# Substitutions in a nanobody designed against a DUF2922 protein

The target is a DUF2922 domain-containing protein from Bacillus thermotolerans.

Target sequence: MNTVLELYFISQLGEEEKMTVRNPKPDLTADEIKSVMEDMIAADIFVTPSGAIASPSRARYVKRTTQDVEF

Starting nanobody, numbered sequentially along its chain: QVQLQESGGGLVQAGGSLRLSCAASGISFNKMINAWYRQTPGKQRERIAIIFSHDIIVYVDSVKGRFTISRDDAKNTMYLQMNSLIPEDTAVYYCNLAKLGSEPPLDFWGRGTQVTVSS

Folding the sequences together gives this model.
């Protein structure tokens, strides 16, 4: 079972841009996640097609499950 | 006095693996942003893997799925496991510790270790 943490930022040109974290800790709080997103912005090291990341937008855990269909 | 020492570099054939280590003294990895960078001649240093707070780890696309950054807090050592190496991975690899938001900003670098991948 794979879970990822998707981090969405607003770039300098105003577009929403996604970064994906694989194998995240399963129970990070909203405050912990936002704090890391602010650190990522402050590091000023991420460039997207629409410029540098400028502010946090949203975040989500995404969990993939599958179910076989029997005939 | 803060010191960072990389080790584990060398010559390896394409498809091979290496594990780089960065041991720190005078400062703890768990209180800093931890990163690996690499640099080829004539190019700027490229950030390839970062550990942020709460073990949030980010990689550049060129190394995703092949490289794994990790940290052993008991040994105060950071690692980069490099698998499925290709000649384009040839570079000097540097460890970096940074604390953004301090005044002045704290930013420490190792001396680098050479990785050479032959075809």
């Amino acid at each position: 079972m794979n879970t990822v943490l998707e981090l969405y930022f607003i770039s300098q040109l105003g577009e929403e841009e996604k970064m994906t974290v694989r194998n995240p800790k399963p129970d990070l709080t909203a405050d912990e996640i936002k704090s890391v997103m602010e650190d990522m912005i402050a590091a000023d090291i991420f460039v997207t097609p629409s410029g540098a990341i400028a502010s946090p937008s949203r975040a989500r855990y995404v969990k993939r499950t599958t179910q076989d269909v029997e005939f | 006095q803060v010191q960072l020492q990389e080790s584990g570099g060398g010559l390896v054939q394409a498809g091979g693996s290496l594990r780089l280590s960065c041991a720190a003294s005078g400062i703890s990895f768990n209180k800093m942003i931890n990163a690996w960078y690499r640099q080829t001649p004539g190019k700027q240093r490229e950030r390839i893997a970062i550990i942020f707070s709460h073990d949030i780890i980010v990689y550049v696309d060129s190394v995703k799925g092949r490289f794994t950054i990790s940290r052993d807090d008991a040994k105060n050592t950071m690692y980069l496991q490099m698998n499925s190496l290709i000649p384009e991975d040839t570079a000097v690899y540097y460890c970096n510790l940074a604390k953004l938001g301090s005044e002045p900003p704290l930013d420490f670098w190792g001396r680098g270790t050479q990785v050479t991948v032959s075809s």

All structures and outcomes here are model predictions, not experimental results.

## 1. Positions 53 and 56

In the binder's CDR2 loop, Ser53 grazes target Val36 and Asp39, while Ile56 nestles against Val21, Leu28 and Val36. With leucine in place of Ser53 and glutamine in place of Ile56, is the candidate predicted to bind less well than the starting baseline?

Yes, less well, and the model cannot place it reliably. Polar glutamine may suit that hydrophobic patch poorly, or leucine may crowd its neighbours.

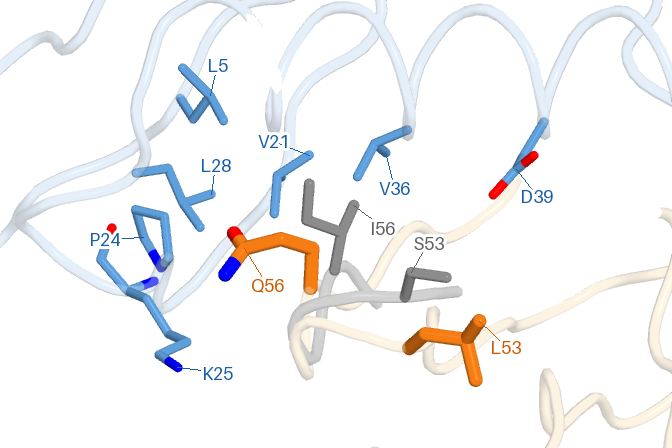
Leucine replaces Ser53 and glutamine Ile56 near target Val21, Leu28, Val36 and Asp39, with old side chains gray, new ones orange and target residues blue. Only one of the repeated predictions is pictured each time, with dashes for its possible hydrogen bonds; the text counts only contacts that most of the models share.

## 2. Positions 50 and 57

Binder Ile50 rests against target Ile45, and Ile57 brushes Val21, both from CDR2. Are aspartate in place of Ile50 and valine in place of Ile57 predicted to harm or help the complex?

Neither; the pair is roughly neutral, and the baseline stands. Asp50 only skims Ile45, and Val57 still brushes Val21, suggesting that neither original contact is essential.

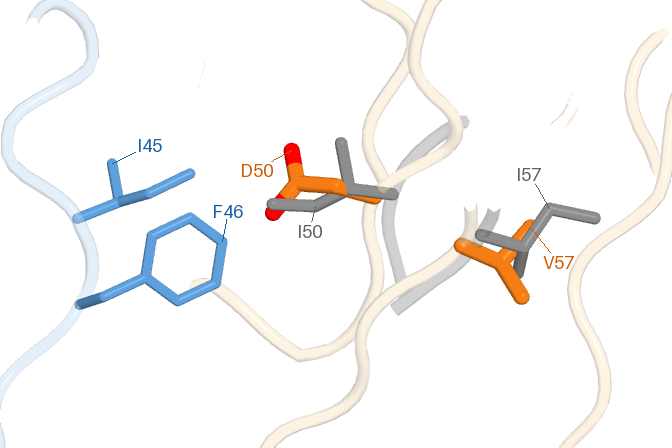
Aspartate replaces Ile50 and valine Ile57, shown with target Ile45 and Phe46.

## 3. Position 52

The binder's Phe52, in CDR2, sits against target Val36, Asp39, Met40 and Phe46. Might aspartate in place of Phe52 be expected to give poorer binding?

Yes, far poorer, with no dependable binding arrangement. The substitution removes an aromatic ring from mostly nonpolar surroundings and probably brings a negative charge close to the target's own Asp39.

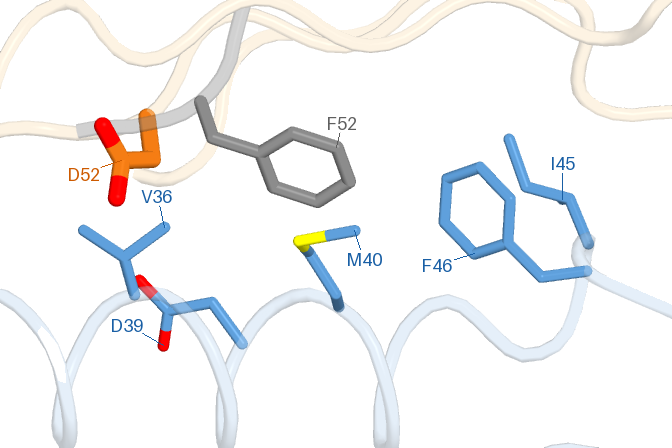
Aspartate replaces Phe52 near target Val36, Asp39, Met40 and Phe46.

## 4. Positions 57 and 100

Binder Ile57 brushes target Val21, and Leu100 in CDR3 lightly meets Asp39, Ala42 and Ala43. How would threonine in place of Ile57 and tyrosine in place of Leu100 change predicted engagement?

They strengthen it, and both enter the baseline. Thr57 skims target Thr20, Val21 and Arg22, while Tyr100 settles against Ala43. Threonine may suit that partly polar strand, and the ring may cover Ala43 better, but their effects cannot be separated.

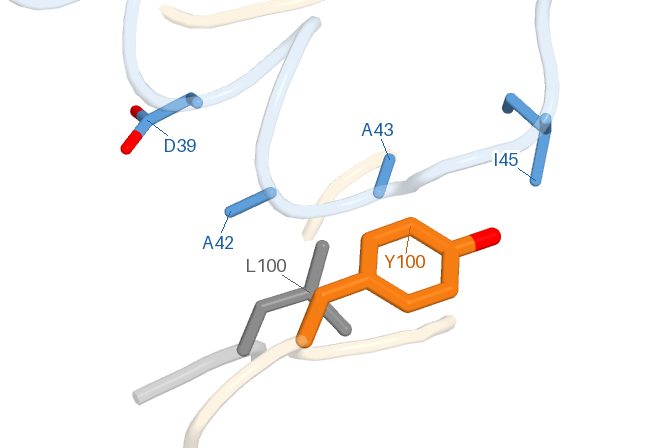
Tyrosine replaces Leu100 near target Asp39, Ala42 and Ala43.

## 5. Positions 54 and 106

The binder's CDR2 residue His54 lies against target Leu28 and Glu32; Leu106 in CDR3 has no lasting contact. With glycine in place of His54 and arginine in place of Leu106, is the candidate a worse predicted binder than the baseline?

Yes, it is worse. Gly54 only grazes target Lys25 and Leu28, and Arg106 makes no stable contact. Despite gains along the target's Asp39–Ala43 stretch, binder Asp55 loses its salt bridge to Lys25, Ile56 leaves Leu28, and framework Arg47 loses its hydrogen bond to the Ile45 backbone. Glycine plausibly loosens CDR2.

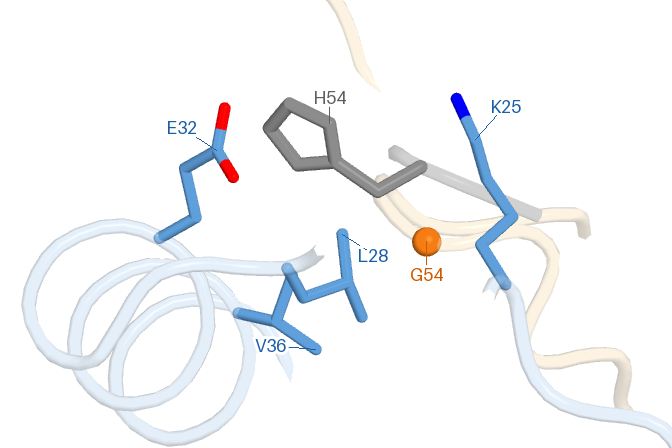
Glycine replaces His54 near target Lys25, Leu28 and Glu32.

## 6. Positions 55 and 59

In CDR2, binder Asp55 forms a salt bridge with target Lys25, while Tyr59 has no regular partner. With asparagine in place of both Asp55 and Tyr59, is the candidate predicted to bind less well?

Yes, less well. Neither asparagine holds onto the target. Losing the charge that pairs with Lys25 is a likely cost, although the substitution at 59 may contribute.

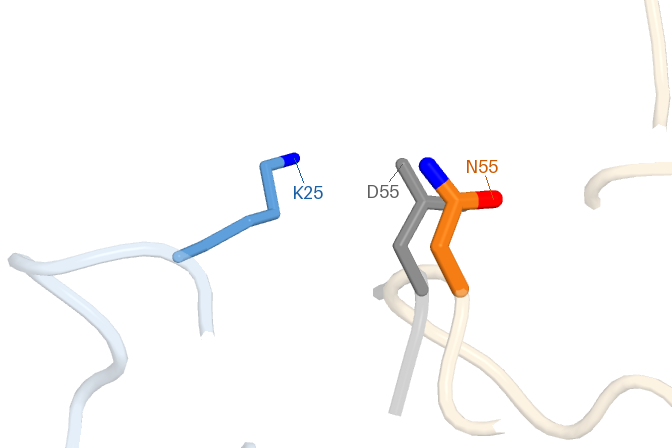
Asparagine replaces Asp55 near target Lys25.

## 7. Position 59

Binder Tyr59 makes no persistent target contact. Is arginine in place of Tyr59, on its own, predicted to be harmful or helpful?

Harmful. Arg59 finds no partner either. Binder Phe52 and Tyr100 gain contacts with target Ala43 and Ala42 respectively, but Arg47 loses its hydrogen bond to Ile45, and Ile56 leaves Leu28. Tyrosine may support the binder's shape, so the previous loss cannot be pinned on position 55 alone.

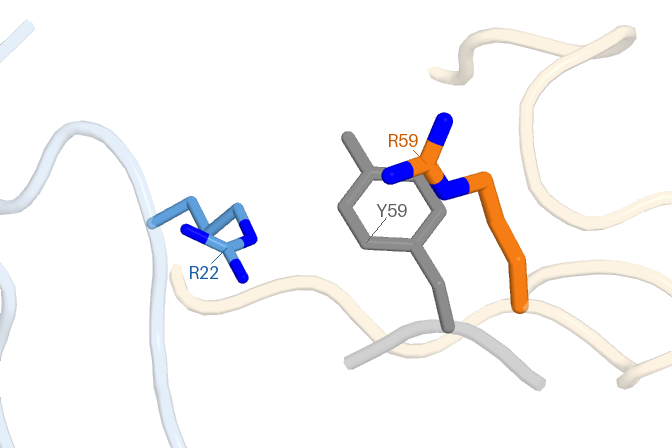
Arginine replaces Tyr59, shown with target Arg22.

## 8. Positions 55 and 100

Binder Asp55 pairs with target Lys25, and Tyr100 leans on Ala43. Might tyrosine in place of Asp55 and phenylalanine in place of Tyr100 be expected to give poorer binding?

Yes, poorer binding is expected. Phe100 preserves the Ala43 contact, whereas Tyr55 disengages from the target, making the missing salt bridge the likelier cause.

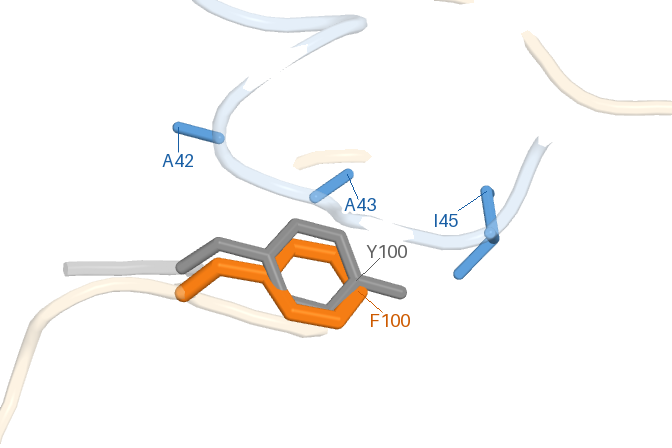
Phenylalanine replaces Tyr100 near target Ala42, Ala43 and Ile45.

## 9. Positions 58 and 100

The binder's Val58, in CDR2, meets target Phe46, and Tyr100 meets Ala43. How would leucine in place of both Val58 and Tyr100 change predicted engagement?

It strengthens engagement, and this candidate becomes the baseline. Leu58 reaches target Met19 and Met40 as well as Phe46, and the restored Leu100 now sits firmly against Asp39, Ala42 and Ala43. The longer side chain at 58 probably fills its hydrophobic site better, though it is not tested alone.

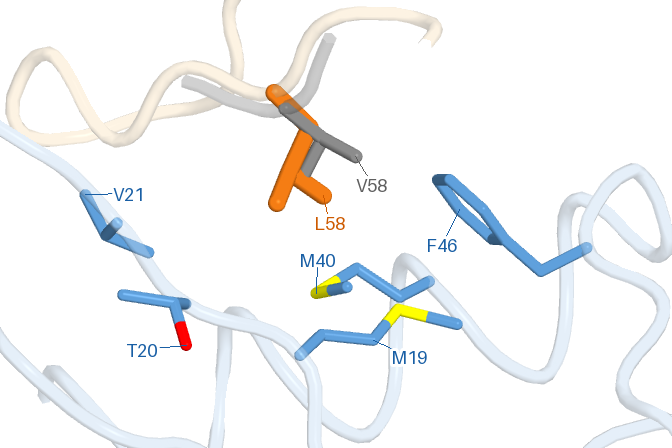
Leucine replaces Val58 near target Met19, Met40 and Phe46.

## 10. Positions 50 and 55

Binder Ile50 now only skims target Ile45 and Phe46, and Asp55 still pairs with Lys25. Do phenylalanine in place of Ile50 and threonine in place of Asp55 make a worse predicted binder?

Yes, a much worse one, whose position on the target is uncertain. Threonine cannot form the salt bridge, and a bulky ring at 50 may crowd the interface.

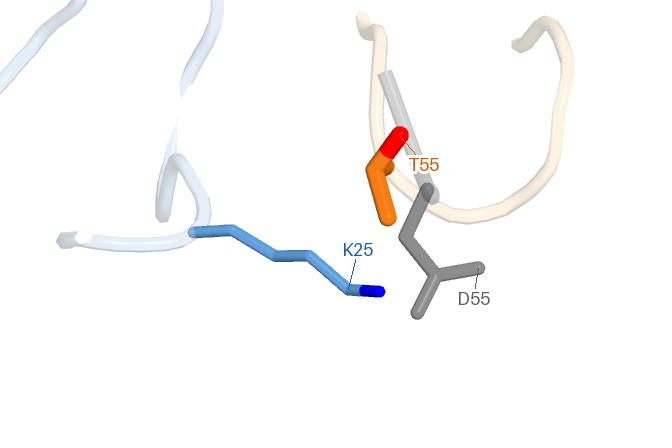
Threonine replaces Asp55 near target Lys25.

## 11. Position 105

Pro105, in the binder's CDR3, has no consistent contact with the target. With lysine in place of Pro105, is the candidate predicted to bind less well than the baseline?

No, it is predicted to bind better, and the lysine is kept. Lys105 has no stable partner either, so contacts do not explain the gain. Removing proline may free the loop, or a positive charge may suit this acidic target.

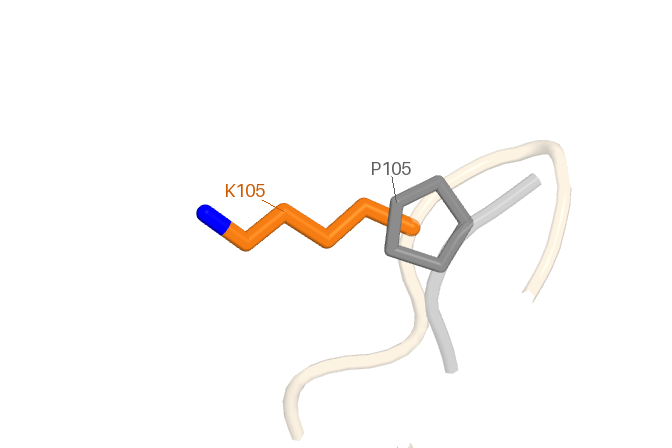
Lysine replaces Pro105, with no target residue close enough to show.

## 12. Positions 54 and 57

Binder His54 rests on target Leu28 and Glu32, and Thr57 grazes Val21 and Arg22. Are tyrosine in place of His54 and isoleucine in place of Thr57 predicted to be harmful or helpful?

Harmful. Tyr54 keeps both contacts and adds target Val36, and binder Arg47 gains Phe46, while Ile57 brushes only Val21. The added contacts do not account for the decline; histidine may fit better beside Glu32, or threonine beside Arg22.

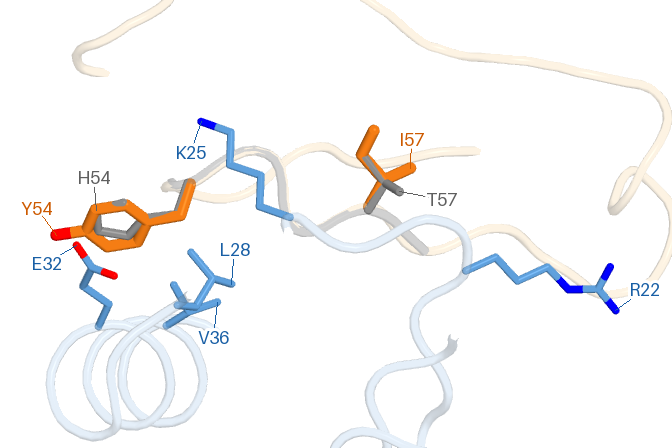
Tyrosine replaces His54 and isoleucine Thr57 near target Arg22, Leu28, Glu32 and Val36.

## 13. Positions 53 and 98

Binder Ser53 lightly touches target Val36 and Asp39; Ala98 in CDR3 makes no lasting contact. Might alanine in place of Ser53 and leucine in place of Ala98 be expected to give poorer binding?

No; predicted binding improves, and both join the baseline. Ala53 grazes Val36, while Leu98 and Lys105 now both reach target Ala43, although Leu58 loses Met40. Leucine plausibly spans a gap that alanine cannot, but the credit may be shared.

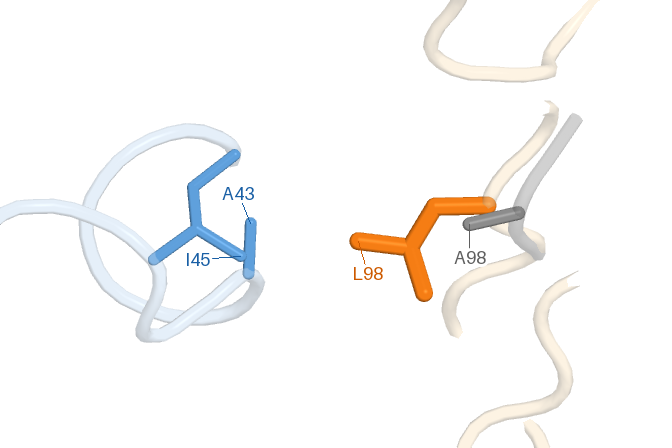
Leucine replaces Ala98 near target Ala43 and Ile45.

## 14. Positions 33 and 102

The binder's Ile33, in CDR1, skims target Asp39 and Ala43, while Ser102 in CDR3 has no regular partner. How would valine in place of both Ile33 and Ser102 change predicted engagement?

It leaves engagement about unchanged, and neither substitution is kept. Neither valine maintains a contact, suggesting that isoleucine's light touch contributes little.

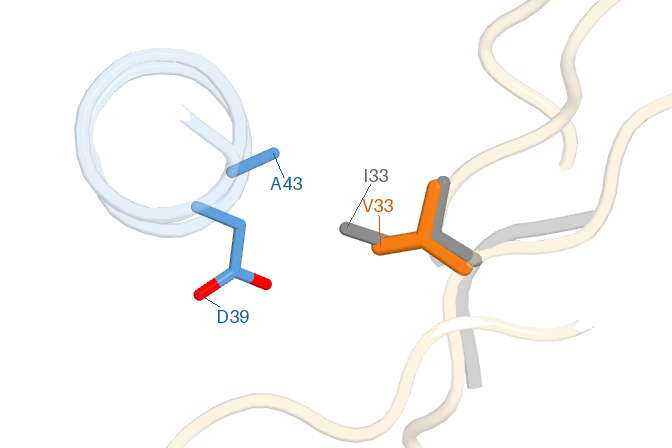
Valine replaces Ile33 near target Asp39 and Ala43.

## 15. Positions 28 and 30

Neither Ser28 nor Asn30 in the binder's CDR1 steadily engages the target. Do alanine in place of Ser28 and serine in place of Asn30 make a worse predicted binder?

No, it is about the same, and the baseline stays. Both new residues remain outside the interface, which probably explains the tolerance.

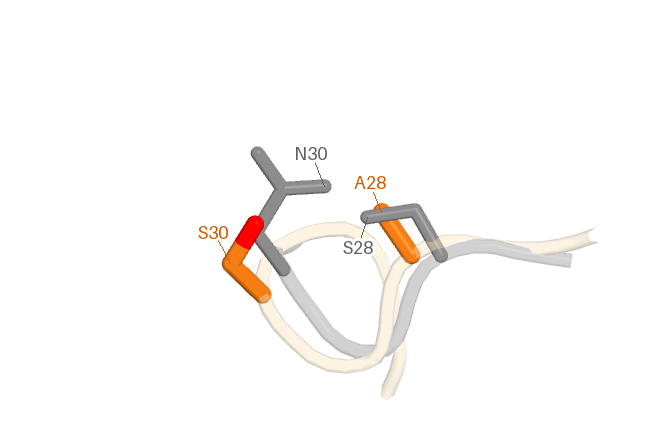
Alanine replaces Ser28 and serine Asn30, with no target residue near enough to draw.

## 16. Positions 54 and 55

Binder His54 contacts target Leu28 and Glu32, and Asp55 pairs with Lys25. With lysine in place of His54 and tryptophan in place of Asp55, is the candidate predicted to bind less well?

Yes, far less well. Lys54 disengages, while Trp55 spreads over target Leu5, Lys25, Leu28 and Val36 without a salt bridge. Binder Phe52 loses Phe46, Ile56 loses Leu28, and Leu98 moves from Ala43 to Ile45. Binder Ile33 and Ile50 gain contacts, but the large ring seems to displace the established fit.

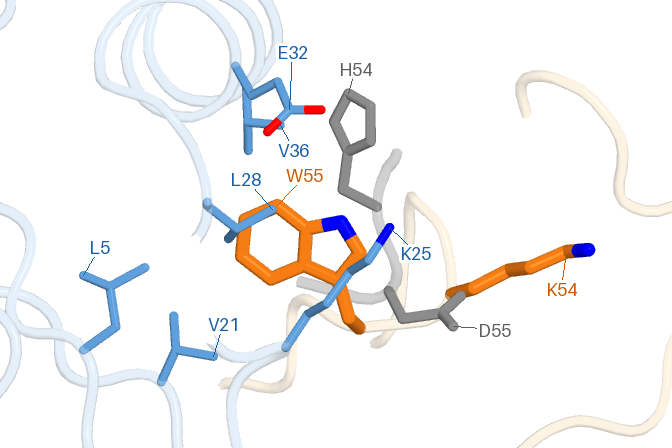
Lysine replaces His54 and tryptophan Asp55 near target Leu5, Lys25, Leu28, Glu32 and Val36.

## 17. Positions 33 and 106

Binder Ile33 brushes target Asp39 and Ala43, and Leu106 has no persistent contact. Are valine in place of Ile33 and lysine in place of Leu106 predicted to harm or help?

Neither, so the baseline is retained. Neither new residue holds a contact. Tolerance of a positive charge at 106 suggests that glycine was the main liability in candidate 5.

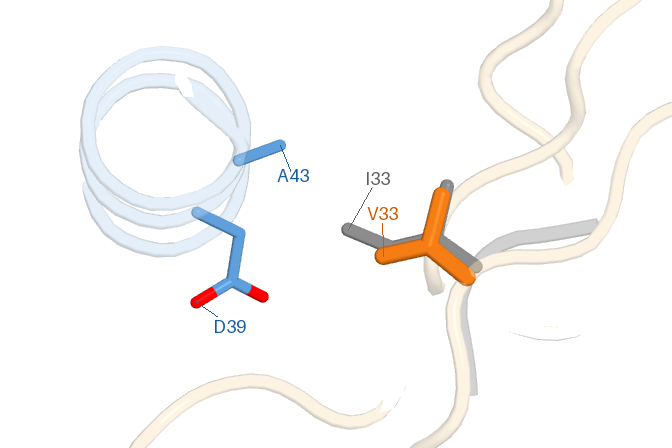
Valine replaces Ile33, shown with target Asp39 and Ala43.

## 18. Positions 29 and 106

The binder's Phe29, in CDR1, and Leu106 both lack stable target contacts. Might valine in place of Phe29 and lysine in place of Leu106 be expected to give poorer binding?

No; predicted binding is similar, and neither is adopted. Both stay clear of the interface, where their identity seems to matter little.

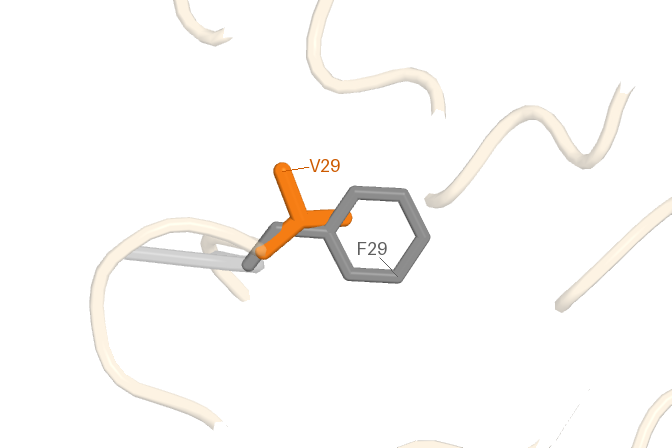
Valine replaces Phe29, with no target residue close enough to appear.

## What the predictions favor for this target

Candidate 13 is the best overall, with a confidently modelled interface and far better predicted binding than the start. It carries the substitutions to Ala53, Thr57, Leu58, Leu98 and Lys105.

Final sequence: QVQLQESGGGLVQAGGSLRLSCAASGISFNKMINAWYRQTPGKQRERIAIIFAHDITLYVDSVKGRFTISRDDAKNTMYLQMNSLIPEDTAVYYCNLLKLGSEPKLDFWGRGTQVTVSS

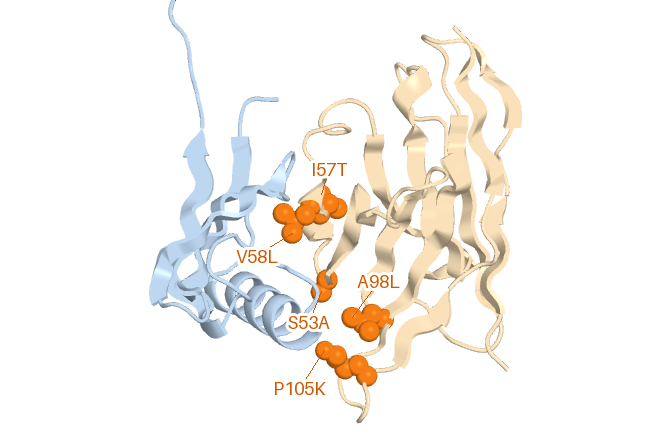
The final complex has the target in pale blue, the binder in pale orange and side chains that differ from the start as orange spheres.

The predictions favor a hydrophobic centre in the binder's CDR2: aromatic Phe52 against target Val36, Met40 and Phe46, Ile56 against Val21, Leu28 and Val36, and Leu58 against Met19 and Phe46. Beside it, they favor histidine at 54 against target Leu28 and Glu32, and aspartate at 55 pairing with Lys25. Every candidate replacing either fares worse, though always with a second substitution.

In CDR3, the favored binder leucines at 98 and 100 cover target Ala43, with Leu100 extending to Asp39 and Ala42. Binder Lys105 hydrogen-bonds to the backbone of Ala42 and Ala43 in the final model, as framework Arg47 does to that of Ile45.

The predictions argue against aspartate at binder position 52 and against replacing Tyr59, despite its lack of contacts. Paired substitutions also caution against bulk at 50, 53 or 55 and a polar residue at 56. The tested changes in CDR1 and at 102, and lysine at 106, offer no clear gain or loss.